# Fitting a minibinder to a sponge protein

The target is Golgi-associated plant pathogenesis-related protein 1-like, from the sponge order Homosclerophorida. The sequence used here may be a single domain of it.

Target sequence: MGCTGSRGLGEFERDALESHNRYRKKHGAPPLRWSNECQRFARNWANHLAKTGKFEHGNHSGMGQNLGMVYGKEATGEGVTTMWYDEVQSYSFNNPSFQSNTGHFTQVVWKETKEFGIAKAVAKDGKVYMVGNYKPPGNVMNHFAENVERAK

The binder is an 89-residue miniprotein.

Starting design: QEVYESSGFSMWMEVGGKTIDLFGPPKNPKNYSGAKQAEEFKKKVEKVLDEFYPDYPKERKEIEKALNEKDYEKAYQLLQKLQKKAEKQ

Co-folded model of the target and the binder:
Amino acid sequence: MGCTGSRGLGEFERDALESHNRYRKKHGAPPLRWSNECQRFARNWANHLAKTGKFEHGNHSGMGQNLGMVYGKEATGEGVTTMWYDEVQSYSFNNPSFQSNTGHFTQVVWKETKEFGIAKAVAKDGKVYMVGNYKPPGNVMNHFAENVERAK
Amino acid sequence: QEVYESSGFSMWMEVGGKTIDLFGPPKNPKNYSGAKQAEEFKKKVEKVLDEFYPDYPKERKEIEKALNEKDYEKAYQLLQKLQKKAEKQ
Repeated sequence: MGCTGSRGLGEFERDALESHNRYRKKHGAPPLRWSNECQRFARNWANHLAKTGKFEHGNHSGMGQNLGMVYGKEATGEGVTTMWYDEVQSYSFNNPSFQSNTGHFTQVVWKETKEFGIAKAVAKDGKVYMVGNYKPPGNVMNHFAENVERAK
Repeated sequence: QEVYESSGFSMWMEVGGKTIDLFGPPKNPKNYSGAKQAEEFKKKVEKVLDEFYPDYPKERKEIEKALNEKDYEKAYQLLQKLQKKAEKQ
């Protein structure tokens, strides 16, 4: 029943997974595997965001979570992944830690995270909410040095 | 009007053999509409301090001051510092 790798994924999901793994390779992190469980939780939350319009984190059941929203253009897996990754520009590798405006990037490249799933939902006003869930979670306090390496 | 926007991110803490969800408020809490998430964050941090750091009253005061000022980014930084200090001792 479950997908094995990206073969059974839609374009959005495959695009997001491949984009994550491209950035992770740059930072010496192993590739993520697709997880139907991660996606199931991500879809439930994306649907909630689309219904409420409240752009906030919610029940992620022990997973890491990144949120995105797009309006006025196509919602693509590469687009949302690049938005999250681009926080690398604000990250100081000389002082690896939690840093403002970097937590989406650090989750994207978190070395110990193994599994990923993503979903999107369209709100009535045309906003598209995108939720990525990660297992094990990244952004573990005081574990940034070993999990977030410089790009090569 | 082609806009991608991000919101808050998850944060976790490993302490006492547990992995604790410190799901955090957005980077600018003054514009944050999710007062519920801010209150939940404060409660989680206070519970961590009570359970795992009872012997660090100076650091607790600093963290509580940051929480009372709704400077949640500072609270994260102080909690990281406290954890490092406790692990060296």

The site spans a target strand around L67 to Y71, a helical surface around M83, and loops carrying H57, F98 and M141. The binder meets it with two strands, the loop between them, and its first and third helices.

All structures and outcomes here come from a computer model's picture of the interface, not from experiments. Each variant makes one or two replacements in the incumbent, the best design so far, and is compared with it.

## The contacts around target F98 and M141

Could M11Q with E73P give the binder a tighter hold on the target?

Prediction: No, a looser hold. In the binder's loop, Q11 still meets target F98 but loses methionine's contact with N139. In the third helix, E73 rests against target F98 and S100 and hydrogen-bonds to S100, while P73 makes no lasting contact. Proline can also disrupt a helix, but either replacement could be responsible.

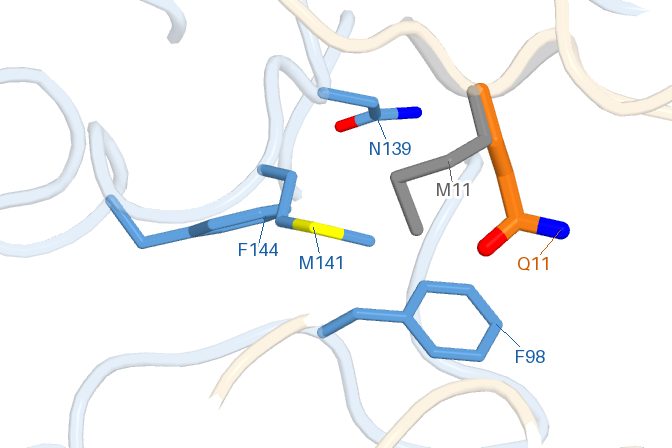
M11Q near target F98, N139 and M141, with the old side chain gray, the new one orange and target residues blue. Each close-up shows one of several predicted models, with close polar atoms joined by dashes; the discussion ignores those that don't recur across predictions.

True or false: the M13N variant would outperform the incumbent in binding the target.

Prediction: False, it would underperform badly. Binder position 13, in the second strand, touches target M141 with either side chain, but hydrogen bonds to target H104 and N142 disappear elsewhere. A short, polar amide is probably a poor partner for the target's greasy methionine.

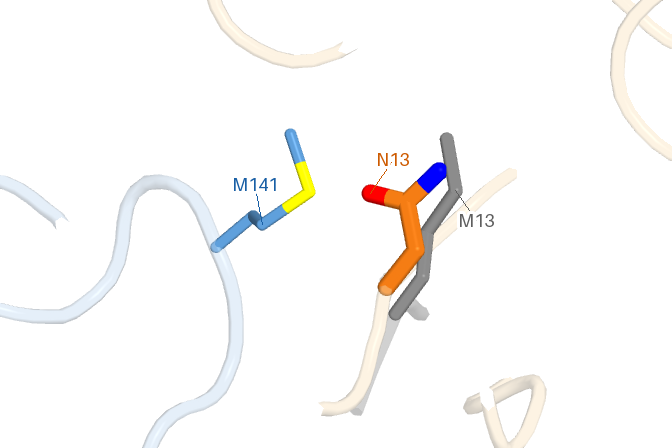
M13N beside target M141.

Is the effect of M13L on affinity positive, negative, or null?

Prediction: Negative. Leucine keeps the contact with target M141 and costs less than asparagine, so hydrophobicity seems to help. The contacts do not explain the remaining loss, though methionine's longer, unbranched chain may fit better.

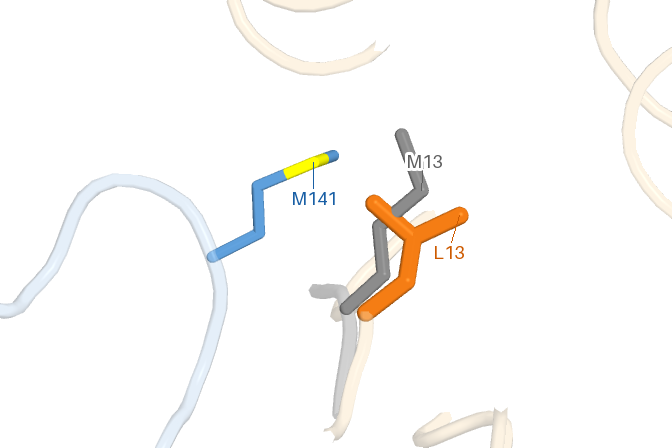
M13L beside target M141.

## The first strand and its partners

How does E5R with F9W change affinity for the target?

Prediction: Probably leaves it unchanged. Binder position 5 keeps its packing and backbone hydrogen bond with target M69, a bond that needs no particular charge. In the loop, W9 stays against target F98 but trades G103 and H104 for S100. The incumbent stays, as it does after any tie.

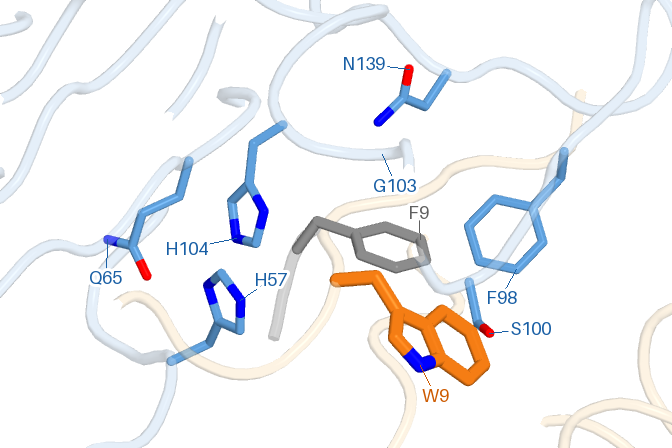
F9W among target F98, S100, G103 and H104.

Does the variant with Y4I and L79F bind the target more tightly than the incumbent does?

Prediction: No, far less tightly. The model cannot place this variant reliably. In the incumbent, Y4 lies against target V70, K73, G79, V80, M83 and M130 and hydrogen-bonds to the backbone of E74 and T76. Binder L79, in the third helix, meets target M141. Isoleucine removes a ring and hydroxyl while phenylalanine adds bulk, and this variant cannot separate their effects.

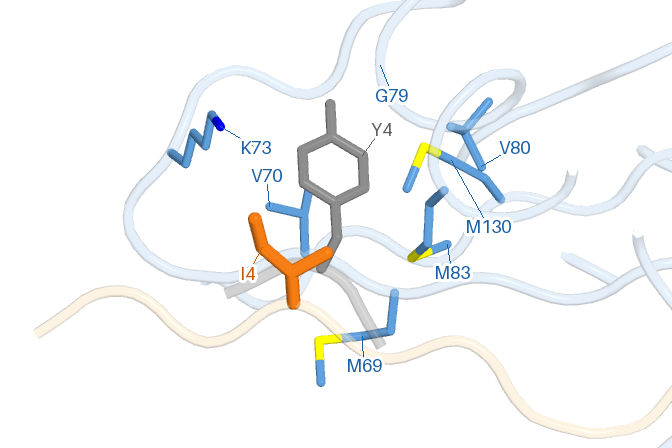
Y4I near target V70, K73, V80, M83 and M130.

## The target's histidine-bearing loop

Could E40K give the binder a tighter hold on the target?

Prediction: Yes, a tighter hold. E40, in the binder's first helix, has no stable target contact, whereas K40 hydrogen-bonds to the backbone of target H57. Binder Y32 and S33 also gain contacts with target K54 and F55. Swapping a negative charge for a positive one near target E56 plausibly helps this helix settle. E40K is carried forward in the new incumbent.

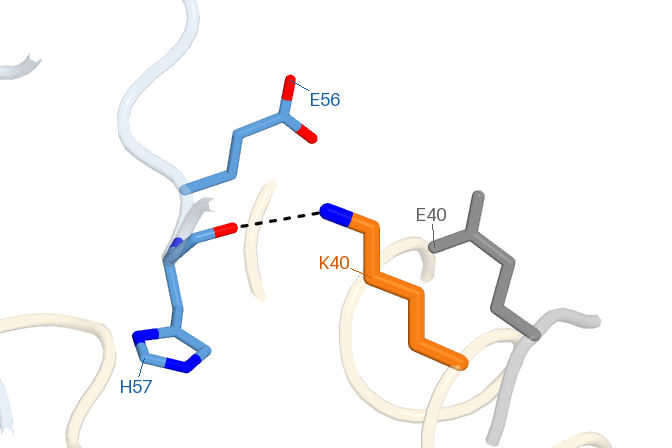
E40K beside target E56 and H57.

True or false: the K36R variant would outperform the incumbent in binding the target.

Prediction: False, the two would tie. One helical turn from binder K40, K36 only grazes target E56, while R36 lies against it and forms a salt bridge. Such a bridge may add little when water competes for both charges.

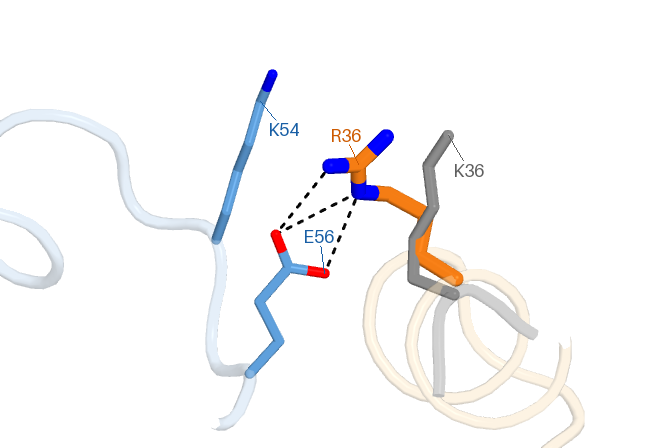
K36R near target K54 and E56.

Is the effect of W12Y with D21E on affinity positive, negative, or null?

Prediction: Null. In the binder's second strand, Y12 keeps tryptophan's contacts with target G62, P137 and V140 and its backbone bonds to N139 and M141. It gives up target H60 but adds hydrogen bonds to the backbone of G62 and M63. In the third strand, E21 keeps aspartate's hydrogen bond to target H60 and also packs against it. The extra contacts bring no net gain.

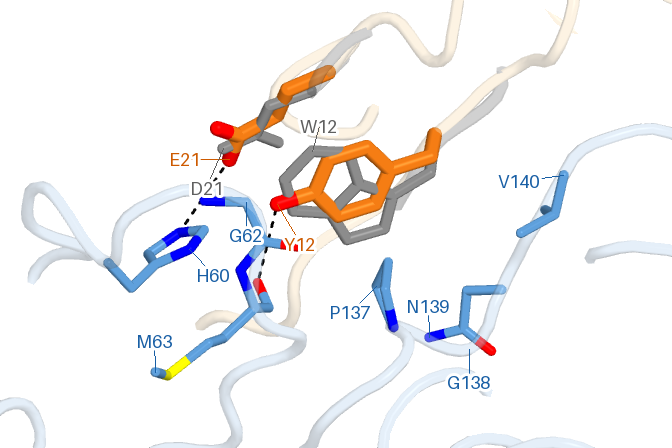
W12Y and D21E near target H60, G62, M63, P137 and V140.

## The third helix and the rim

How does T19V with Q80I change affinity for the target?

Prediction: Probably lowers it. Binder position 19, in the third strand, has no consistent target contact before or after. I80 still touches target M141 and N142, but the hydrogen bond from position 80's backbone to N142 is gone, as is binder K84's contact there. This suggests that position 80 prefers a polar residue, although T19V could contribute.

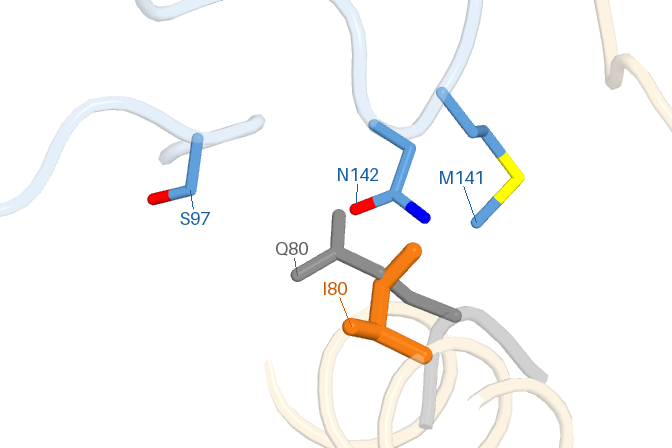
Q80I near target S97, M141 and N142.

Does the Q1H variant bind the target more tightly than the incumbent does?

Prediction: No, about as tightly. At the binder's tip, Q1 brushes target Y71 and G72, and H1 brushes only Y71. Neither appears engaged enough to matter.

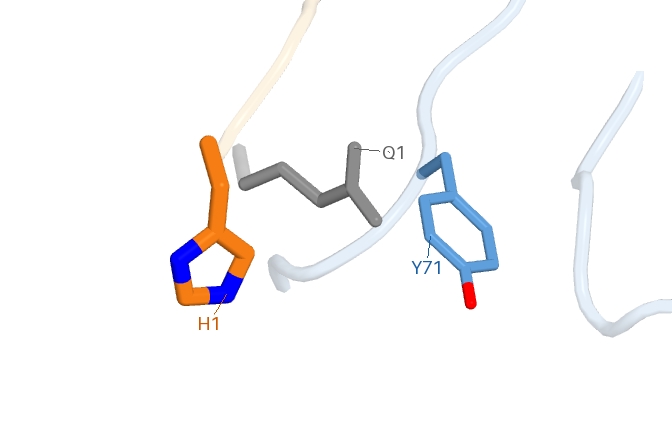
Q1H near target Y71.

Could K27M give the binder a tighter hold on the target?

Prediction: No, the hold stays similar. The binder's loop residue K27 touches target N101, while M27 finds no regular partner. That contact looks dispensable.

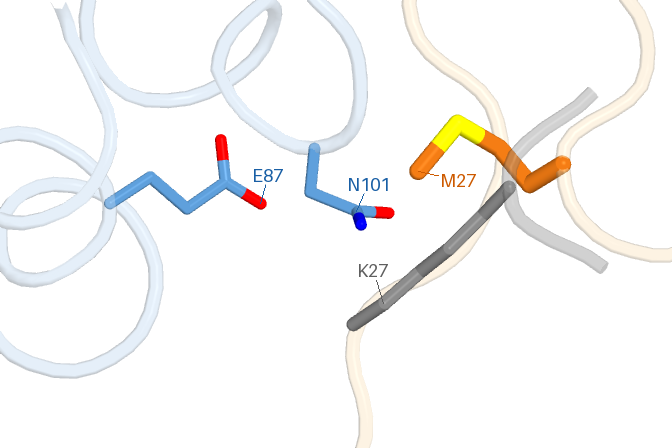
K27M near target E87 and N101.

## The backbone pairings and their neighbors

True or false: the variant with S10F and S33L would outperform the incumbent in binding the target.

Prediction: False, it would underperform. Binder S10 tucks against target G64 and hydrogen-bonds with Q65 and N139. F10 loses those bonds and leans on target H57, H60 and Q65. In the first helix, L33 loses serine's bond to the backbone of target F55 and makes only glancing contact. Both spots may suit small polar residues, but their shares of the loss are unknown.

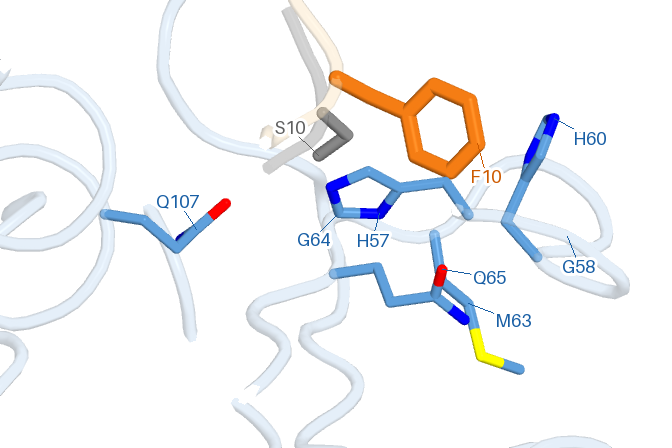
S10F among target H57, H60, G64 and Q65.

Is the effect of Y4I with W12N on affinity positive, negative, or null?

Prediction: Null. Binder I4 keeps target V70, K73 and M83, losing tyrosine's other packing and its hydrogen bonds. N12 sheds most of tryptophan's packing but keeps target V140 and the backbone bonds to N139 and M141, and adds a bond to the backbone of G138.

Neither ring seems essential. This points toward L79F as the trouble in the earlier Y4I variant, though the partner replacement and the incumbent both differ.

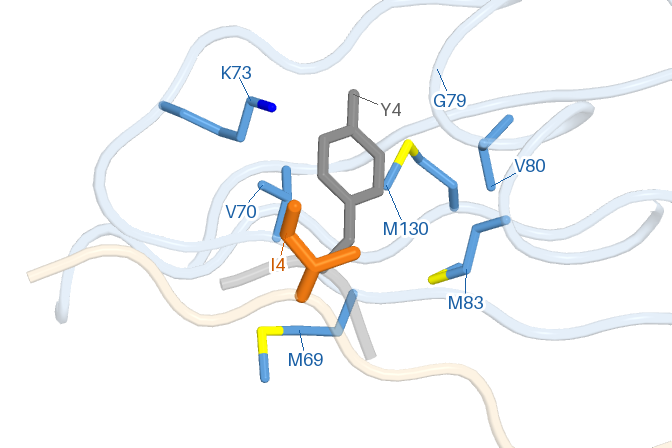
Y4I near target V70, K73 and M83.

How does E14Q with Y32K change affinity for the target?

Prediction: Probably leaves it unchanged. In the binder's second strand, Q14 keeps glutamate's packing on target V140 and hydrogen bond to H143, so the charge seems unnecessary. In the first helix, K32 gives up tyrosine's contact with target K54 at no evident cost.

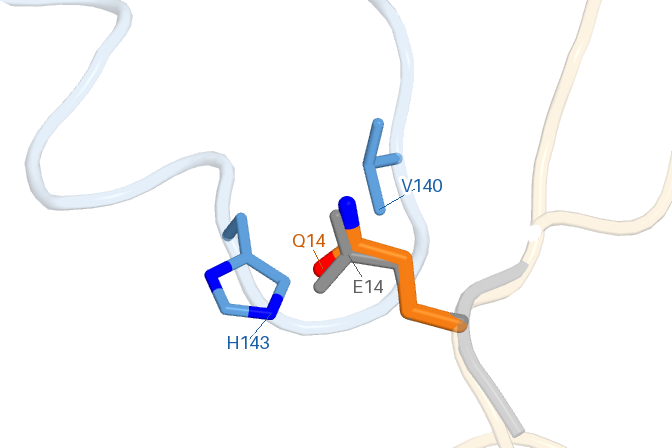
E14Q beside target V140 and H143.

## The target's F98 and M141 loops again

Does the E73D variant bind the target more tightly than the incumbent does?

Prediction: No, about as tightly. The shorter acid stops packing against target F98 and S100 but keeps one hydrogen bond to S100. That may be enough here, and aspartate, unlike proline, preserves the backbone NH.

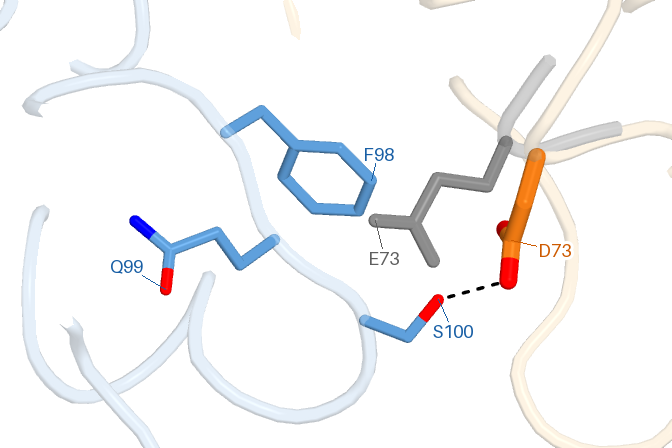
E73D near target F98, Q99 and S100.

Could M13K give the binder a tighter hold on the target?

Prediction: No, a much looser hold. Binder M13 rests on target M141, but with lysine the model finds no convincing arrangement of the complex. Lysine is also long and unbranched, so its charge is the likely problem. As with asparagine, polarity appears costly here.

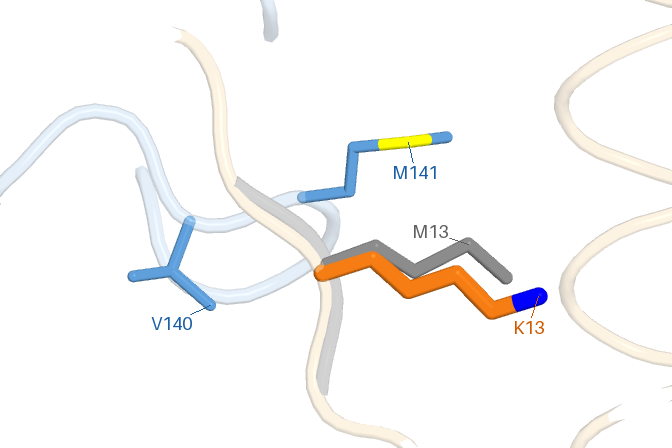
M13K near target V140 and M141.

True or false: the variant with P25R and L79A would outperform the incumbent in binding the target.

Prediction: False, it would underperform by a wide margin. No dependable binding pose emerges. In the incumbent, loop residue P25 meets target F98 and L79 meets target M141. Arginine swaps a rigid ring for a long charged chain, while alanine may leave a cavity. Both variants that alter L79 fare very poorly, which is suggestive, but neither alters it alone.

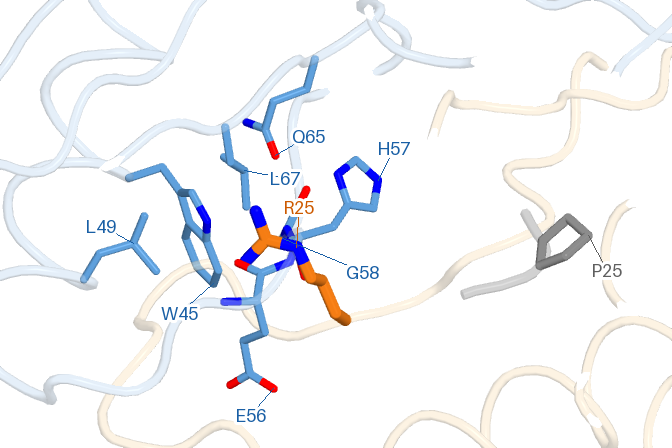
P25R, with the variant laid onto the earlier design's pose, near target W45, E56, H57 and L67.

Is the effect of W12Y with Q80E on affinity positive, negative, or null?

Prediction: Positive. Binder Y12 again trades target H60 for M63, hydrogen-bonding to its backbone while keeping the pairing with N139 and M141. E80 retains glutamine's contacts with target M141 and N142 and adds hydrogen bonds to S97 and the backbone of N142, which a carboxylate is well suited to accept.

Since W12Y only tied when paired with D21E, Q80E is the likelier source of the gain, but it is never tested alone. Both replacements are carried forward.

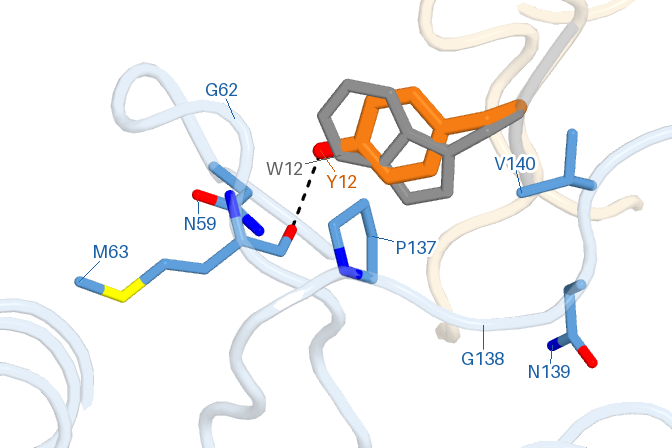
W12Y among target G62, M63, P137 and V140.

## The whole interface

The best design overall carries W12Y, E40K and Q80E. It is predicted to bind far better than the starting design, and its interface is modelled with confidence.

Final design: QEVYESSGFSMYMEVGGKTIDLFGPPKNPKNYSGAKQAEKFKKKVEKVLDEFYPDYPKERKEIEKALNEKDYEKAYQLLEKLQKKAEKQ

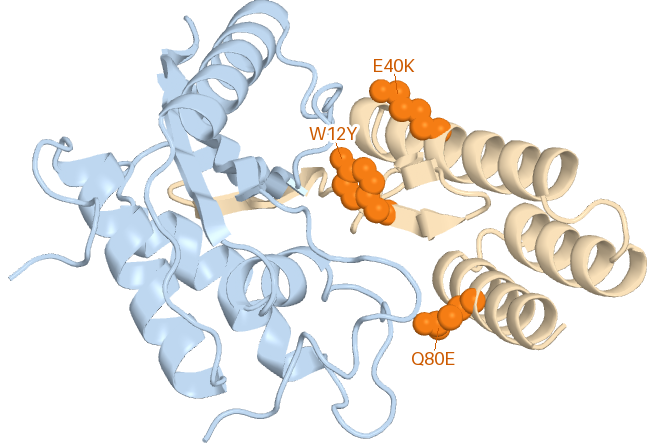
The final complex, with the target pale blue, the binder pale orange and the side chains that differ from the start as orange spheres.

The predictions favor a binder whose backbone pairs with the target in two places: the first strand along target L67 to Y71, and position 12 against target N139 and M141. The side chains at binder positions 4, 5 and 12 appear to have some freedom, at least in the pairs tried.

Target M141 calls for hydrophobic partners, and it is flanked by binder M13, Y76 and L79. Methionine does best of the residues tried at 13, and leucine is the prudent choice at 79. Binder F9 and M11 cover neighboring target F98, with tryptophan apparently tolerated at 9.

Around these contacts, the predictions favor lysine at binder position 40, which forms a salt bridge with target E56 in the final model. They also support an acid at 73 for target S100 and, more tentatively, glutamate at 80 for target S97 and N142.

The clearest thing to avoid is a polar or charged residue at binder position 13. Paired replacements also argue for caution with resizing L79, replacing P25 or M11, putting proline at 73, or putting large hydrophobic residues at 10, 33 or 80.